# Side-chain swaps in a minibinder against a Peribacillus HPt domain-containing protein

The target is an HPt domain-containing protein from Peribacillus.

Target sequence: MNLVNMEKYKNSLFGNIKNKLSNWLELDGGQTIPAKEIFRFLHSVKGTAGTLQLCGLTAITEQLLDGIDEDSERVWNRTELRNFLFELIEHTSKVIMHTLLSNDKQGHILAPQAFHEENEG

Starting binder: MSEIERLREIAEELEKAAEERSRRIKAALASSGGSDPGEREILKEALKELEILTDLINIIKAFLESQ

In silico complex, binder last:
Amino acid sequence: MNLVNMEKYKNSLFGNIKNKLSNWLELDGGQTIPAKEIFRFLHSVKGTAGTLQLCGLTAITEQLLDGIDEDSERVWNRTELRNFLFELIEHTSKVIMHTLLSNDKQGHILAPQAFHEENEG
Amino acid sequence: MSEIERLREIAEELEKAAEERSRRIKAALASSGGSDPGEREILKEALKELEILTDLINIIKAFLESQ
């Protein structure tokens, strides 16, 4: 179904982001990542998020891309990478939670007017 | 140090919300017992989203422990 396929595409994007973040955070303290690699990844995320209409994720990737010179031979050290990655982690986590809440609103259980961001367990 | 505290609070809040959502989805899957395959697939995708979220939370927690 179209809804199920859309959710599968979103999950593929979220999984790709998580996998890349996991790989980058496992780097040894002496390792670096070329700025070009970070730029290419964010550019890919921006394009896919735009296609999936994930506006919050599109916005944060645009903001992060503004901080990267794609023509630079620069490499990023561990501190720069850490600061960058946790901002991306926070925003990706919020987008996932928003997606989960939107799926509830698409008619699985509750009357729409009674719905809140936090559901009681 | 306030950055570390902010990250810890974020991880704790997300973890609590993810656990509550996971219980609700698993209960819905148990009660839907194969009567609507489309709805079951949506709920299974939601569990995959929660697994990804949990992995992100664990990345934050591993970082906090290394600091």
């Amino acid at each position: 179904m179209n809804l199920v396929n859309m959710e599968k595409y979103k999950n593929s994007l979220f999984g790709n982001i998580k996998n890349k973040l996991s790989n980058w955070l496992e780097l040894d303290g002496g390792q670096t990542i070329p700025a070009k690699e970070i730029f290419r990844f964010l550019h890919s995320v921006k394009g896919t998020a735009g296609t999936l209409q994930l506006c919050g994720l599109t916005a944060i990737t645009e903001q992060l891309l503004d901080g990267i010179d794609e023509d630079s031979e620069r490499v990023w050290n561990r501190t720069e990478l850490r600061n960058f990655l946790f901002e991306l982690i926070e925003h990706t986590s919020k987008v996932i939670m928003h997606t989960l809440l939107s799926n509830d609103k698409q008619g699985h259980i509750l009357a729409p007017q009674a719905f809140h961001e936090e559901n009681e367990g | 140090m306030s950055e570390i505290e902010r990250l810890r609070e974020i991880a704790e809040e997300l973890e609590k919300a993810a656990e509550e959502r996971s219980r609700r989805i698993k209960a819905a899957l148990a009660s839907s017992g194969g009567s609507d395959p489309g709805e079951r697939e949506i709920l299974k995708e939601a569990l995959k989203e929660l697994e990804i979220l949990t992995d992100l939370i664990n990345i934050i927690k591993a970082f906090l422990e290394s600091q």

All structures and binding changes are computed predictions, unconfirmed by measurement.

## Contacts along the binder's two helices

Carrying the binder swaps R6->H and I42->L, the modelled complex appears far less stable than with the starting design. Originally, R6 forms a salt bridge with target E90, and I42 rests against target V4 and H108. The variant cannot be placed reliably, so its new contacts are unknown.

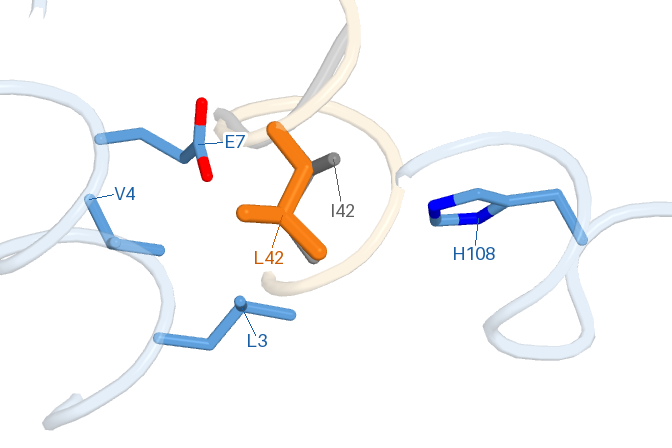
I42->L, overlaid on the earlier pose near target L3, V4, E7 and H108, with the old side chain gray, the new one orange and target residues blue. Dashes in these pictures mark polar contacts in a single prediction; the text goes by what most predictions agree on, which may be fewer bonds.

Under L14->Y and E45->Y, predicted affinity drops far below that of the start, still the current lead. The binder adopts a different pose. Y14 meets target S93 and I96, where leucine only grazed S93, while position 45 leaves target E7, K8 and N11 for M6 and the backbone of L52. The bulky rings may not fit the original arrangement.

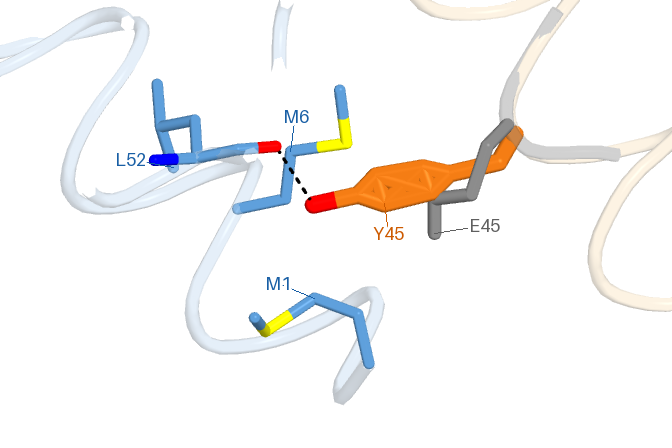
E45->Y near target M1, M6 and L52, with the old binder overlaid on the new pose.

With R21->Q, L50->I, I59->V and I60->L, predicted binding goes down sharply. The swaps remove the charge that pairs with target D104 and reshape the side chains touching target L100, L25, F86 and I89. No dependable pose emerges to show which matters.

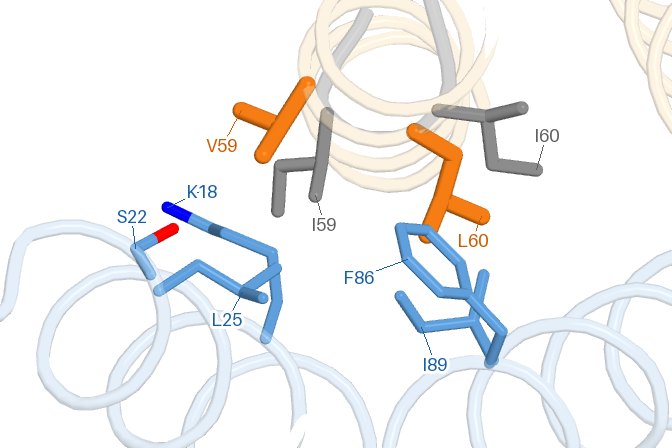
I59->V and I60->L, overlaid on the earlier pose near target K18, S22, L25, F86 and I89.

The next design modifies the binder through L14->Y and R21->Y, and its expected affinity falls steeply. Y14 lies against target T92, S93 and I96, and position 21 trades its salt bridge with target D104 for contact with I96, T99, L100 and L110. As in the other Y14 design, the binder moves, suggesting that the added packing comes at the cost of overall fit.

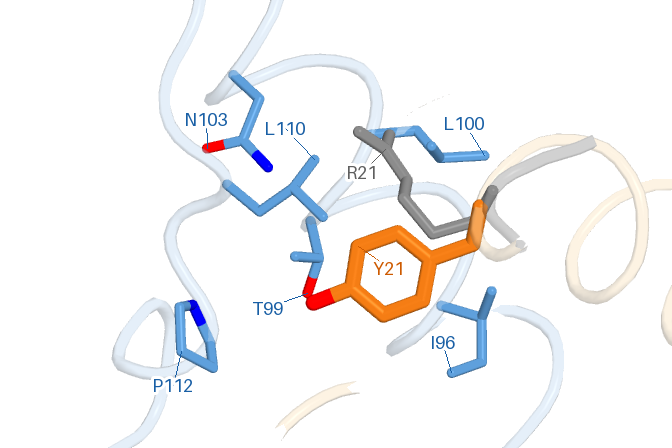
R21->Y near target I96, T99, L100 and L110, with the old binder overlaid on the new pose.

Following E45->K and I59->Q, the complex is predicted to be much less stable. One swap reverses the charge of a residue hydrogen-bonded to target N11, and the other puts a polar amide where isoleucine touches target L25. Either could be costly, but the variant's pose is too uncertain to tell.

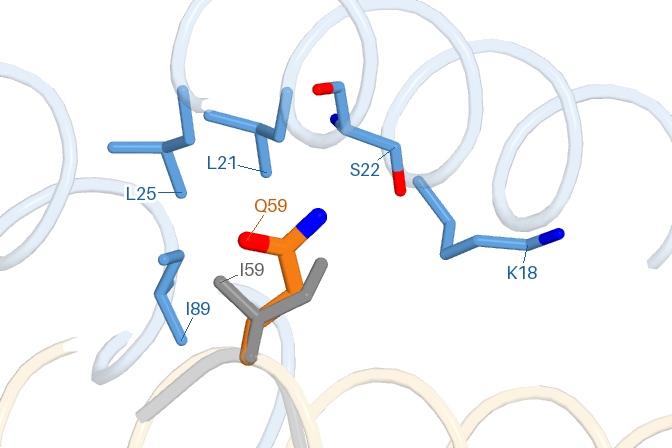
I59->Q, overlaid on the earlier pose near target K18, L21, S22, L25 and I89.

## The target helix from R82 to D104

Introduced into the starting design, E3->R and A17->M produce a predicted gain in binding, and this design becomes the current lead. R3 reaches target F86, whereas E3 had no steady partner. M17 keeps alanine's contact with target M97 and extends to L100 and L101, a hydrophobic patch that plausibly suits a long, flexible side chain. Either swap may supply the gain.

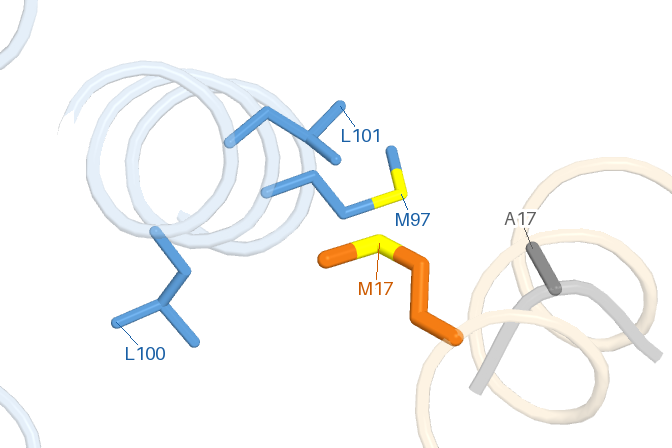
A17->M beside target M97, L100 and L101.

Carrying I4->V and I60->A, the modelled complex appears less stable than the current lead. Position 4 only brushes target F86 before and after, but A60 nearly loses contact with target I89. That lost hydrophobic packing is the likelier cause.

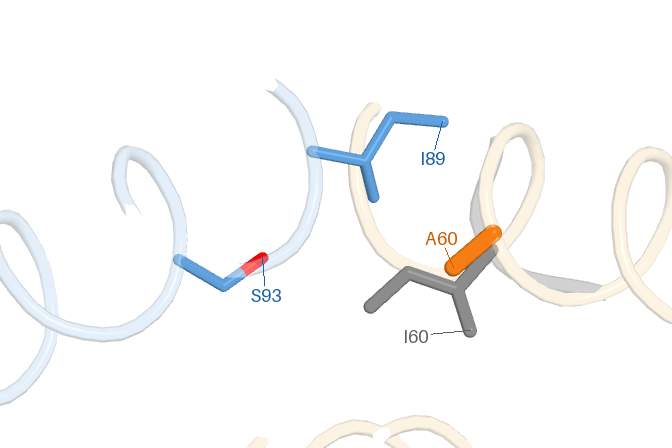
I60->A beside target I89 and S93.

Under K16->A and F63->Y, predicted affinity goes up, and both swaps join the current lead. Position 16 has no steady target contact in either form. Y63 keeps the ring's place among target L25, R82, L85, F86 and I89 and adds backbone-mediated hydrogen bonds with R82. Adding these bonds without giving up the packing probably explains the gain.

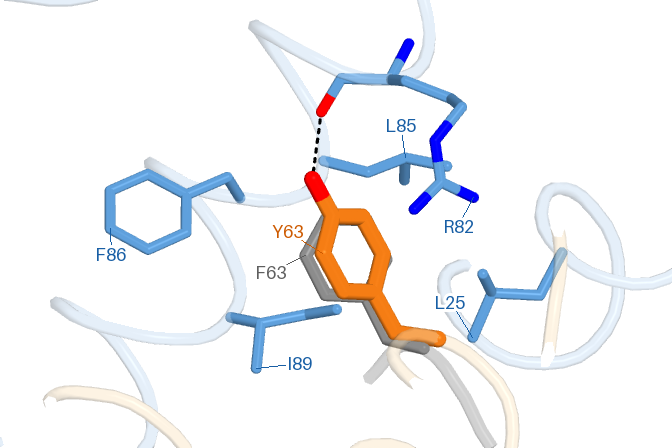
F63->Y among target L25, R82, L85, F86 and I89.

With M17->Y and L43->F, computed binding goes down. Y17 still touches target L100 and L101 and gains hydrogen bonds to D104 and the L100 backbone, but it leaves target M97. F43 loses leucine's contact with target L110. The new polar bonds apparently do not repay the lost packing.

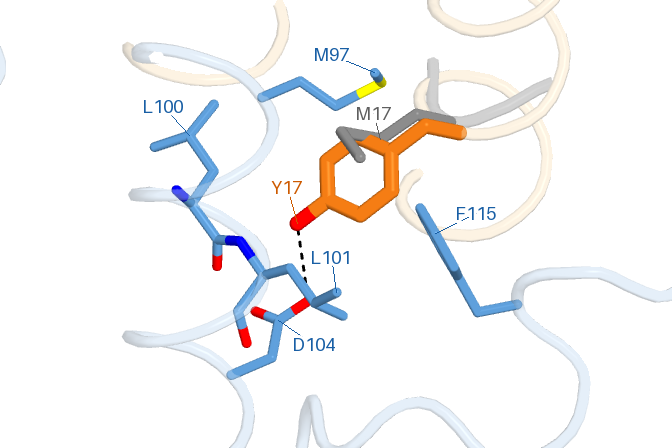
M17->Y beside target M97, L100, L101 and D104.

## The binder's ends and the edges of the interface

When the binder is modified through S66->L and Q67->I, its predicted affinity holds steady, and the current lead stays. L66 touches target D28 and bonds to target R82 through its backbone, replacing serine's hydrogen bond. Position 67 loses its backbone bond to target R78. These exchanges seem to roughly cancel.

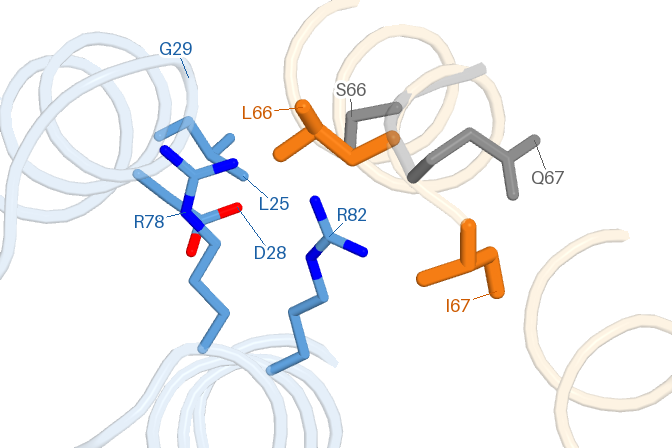
S66->L and Q67->I near target D28, R78 and R82.

Following L7->F and E20->Q, the modelled complex is far less stable. F7 keeps leucine's contacts with target F86 and E90 and adds I89, while Q20 removes a negative charge near target D104. Both look harmless locally, so these contacts do not explain the loss, although binder I10 and L56 lose touch with target K94 and I96, respectively.

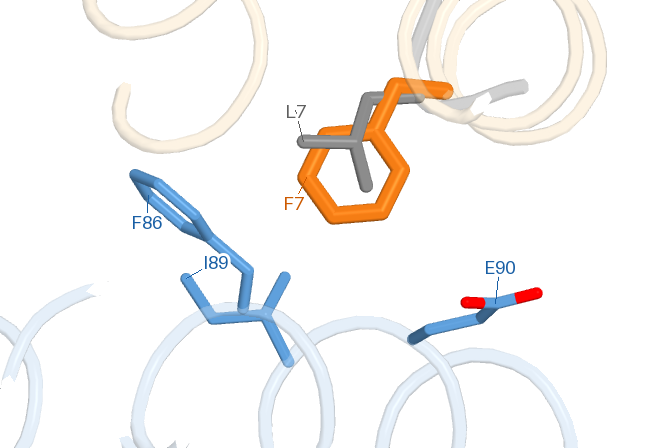
L7->F beside target F86, I89 and E90.

Introduced into the current lead, R3->L and E20->V produce a predicted loss in binding. L3 still touches target F86 but cannot make arginine's hydrogen bond to N83 or salt bridge with E87. V20 has no steady partner. Losing those polar links probably outweighs any relief of repulsion from target D104.

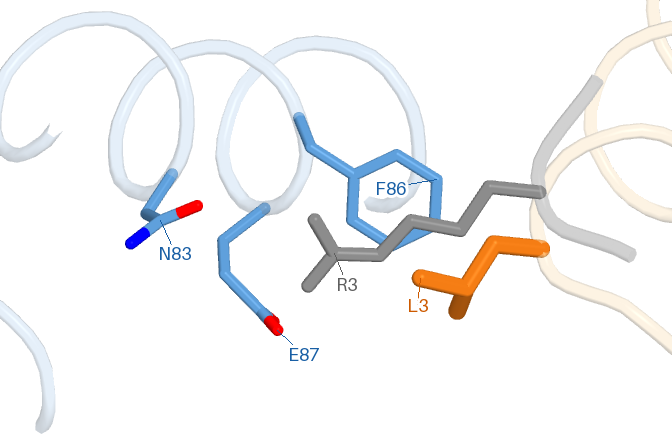
R3->L beside target N83, F86 and E87.

## The face of the binder's second helix

Carrying L14->T and E45->S, the modelled complex appears less stable than the current lead. T14 retains contact with target M97, and S45 still hydrogen-bonds to target N11 but no longer reaches K8 or I109. The pose shifts, and binder R3 and R6 lose contact with target F86, so the cost may arise partly far from the swaps.

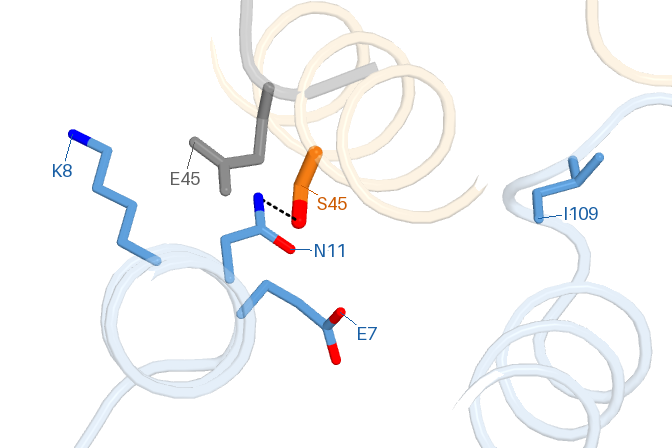
E45->S near target E7, K8, N11 and I109.

Under A28->L and Y63->W, expected affinity holds steady, and neither swap is kept. W63 reproduces tyrosine's packing and its hydrogen bonds with target R82, while L28 loses alanine's contact with target L110. The pocket around binder position 63 seems to accept a larger ring.

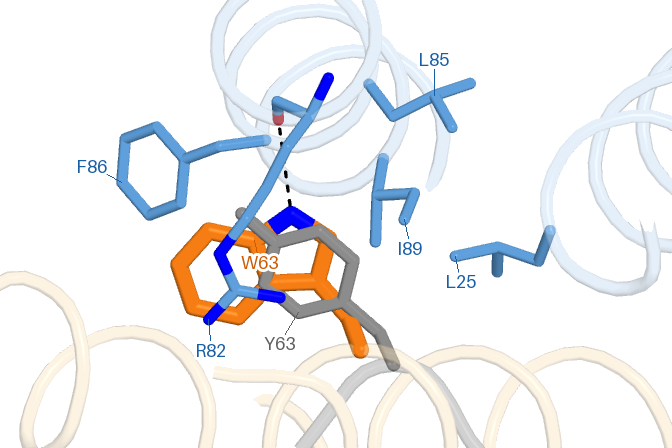
Y63->W among target L25, R82, L85, F86 and I89.

With E13->Q, E20->D, I42->R and L56->Q, predicted binding goes up, making this design the current lead. Q13 still touches target M97, and D20 remains near the like-charged target D104. R42 adds target H108 to isoleucine's contacts with I109 and L110. Q56 keeps leucine's contact with target I96 and hydrogen-bonds to T92 and S93, whose hydroxyls suit an amide. The latter two swaps are plausible contributors, but neither is tested alone.

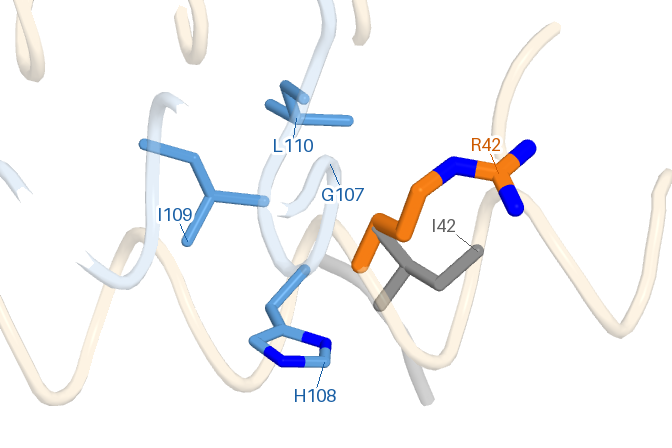
I42->R near target G107, H108, I109 and L110, with the old binder overlaid on the new pose.

Modified through Q56->Y and Q67->D, the binder has about the same predicted affinity, and the current lead stays. Y56 gives up the hydrogen bonds to target T92 and S93 for bonds to the backbone of F14 and K18, and lies against both, along with T92 and I96. D67 loses the backbone bond to target R78. One set of contacts appears to substitute for another.

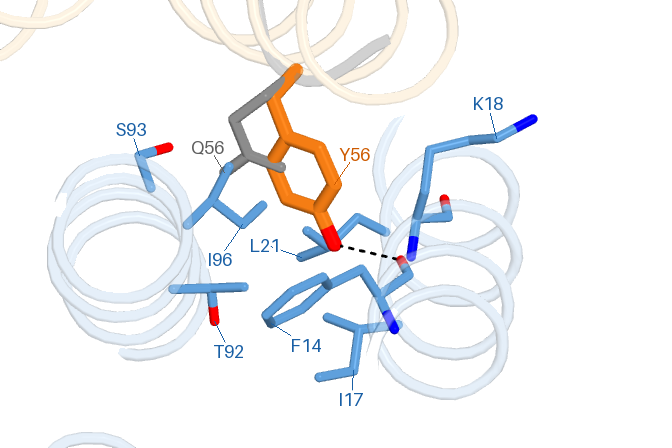
Q56->Y among target F14, K18, T92, S93 and I96.

## The interface as a whole

The best design is predicted to bind far better than the start, in a confidently modelled pose. It carries E3->R, E13->Q, K16->A, A17->M, E20->D, I42->R, L56->Q and F63->Y.

Final binder: MSRIERLREIAEQLEAMAEDRSRRIKAALASSGGSDPGERERLKEALKELEILTDQINIIKAYLESQ

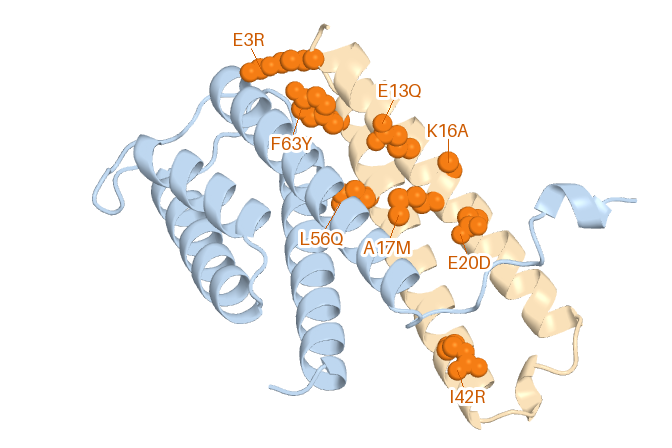
The final complex, with the target pale blue, the binder pale orange and side chains that differ from the start as orange spheres.

On the binder's first helix, the predictions favor arginines at 3, 6 and 24, paired with target E87, E90 and D104, and a flexible hydrophobic residue at 17 spanning target M97, L100 and L101. On the second, they favor a long side chain at 42 along target H108 to L110, an acid at 55 facing target K18, and a residue at 56 that both packs and hydrogen-bonds. Binder position 63 suits tyrosine or tryptophan, which fill the pocket beside target F86 while bonding to R82.

The predictions disfavor designs with aromatic rings at binder positions 7, 14 or 17, alanine at 60, or replacements for R21, E45 or I59. Because swaps always come in groups, these preferences are inferences, and those at 24 and 55 rest on modelled contacts alone.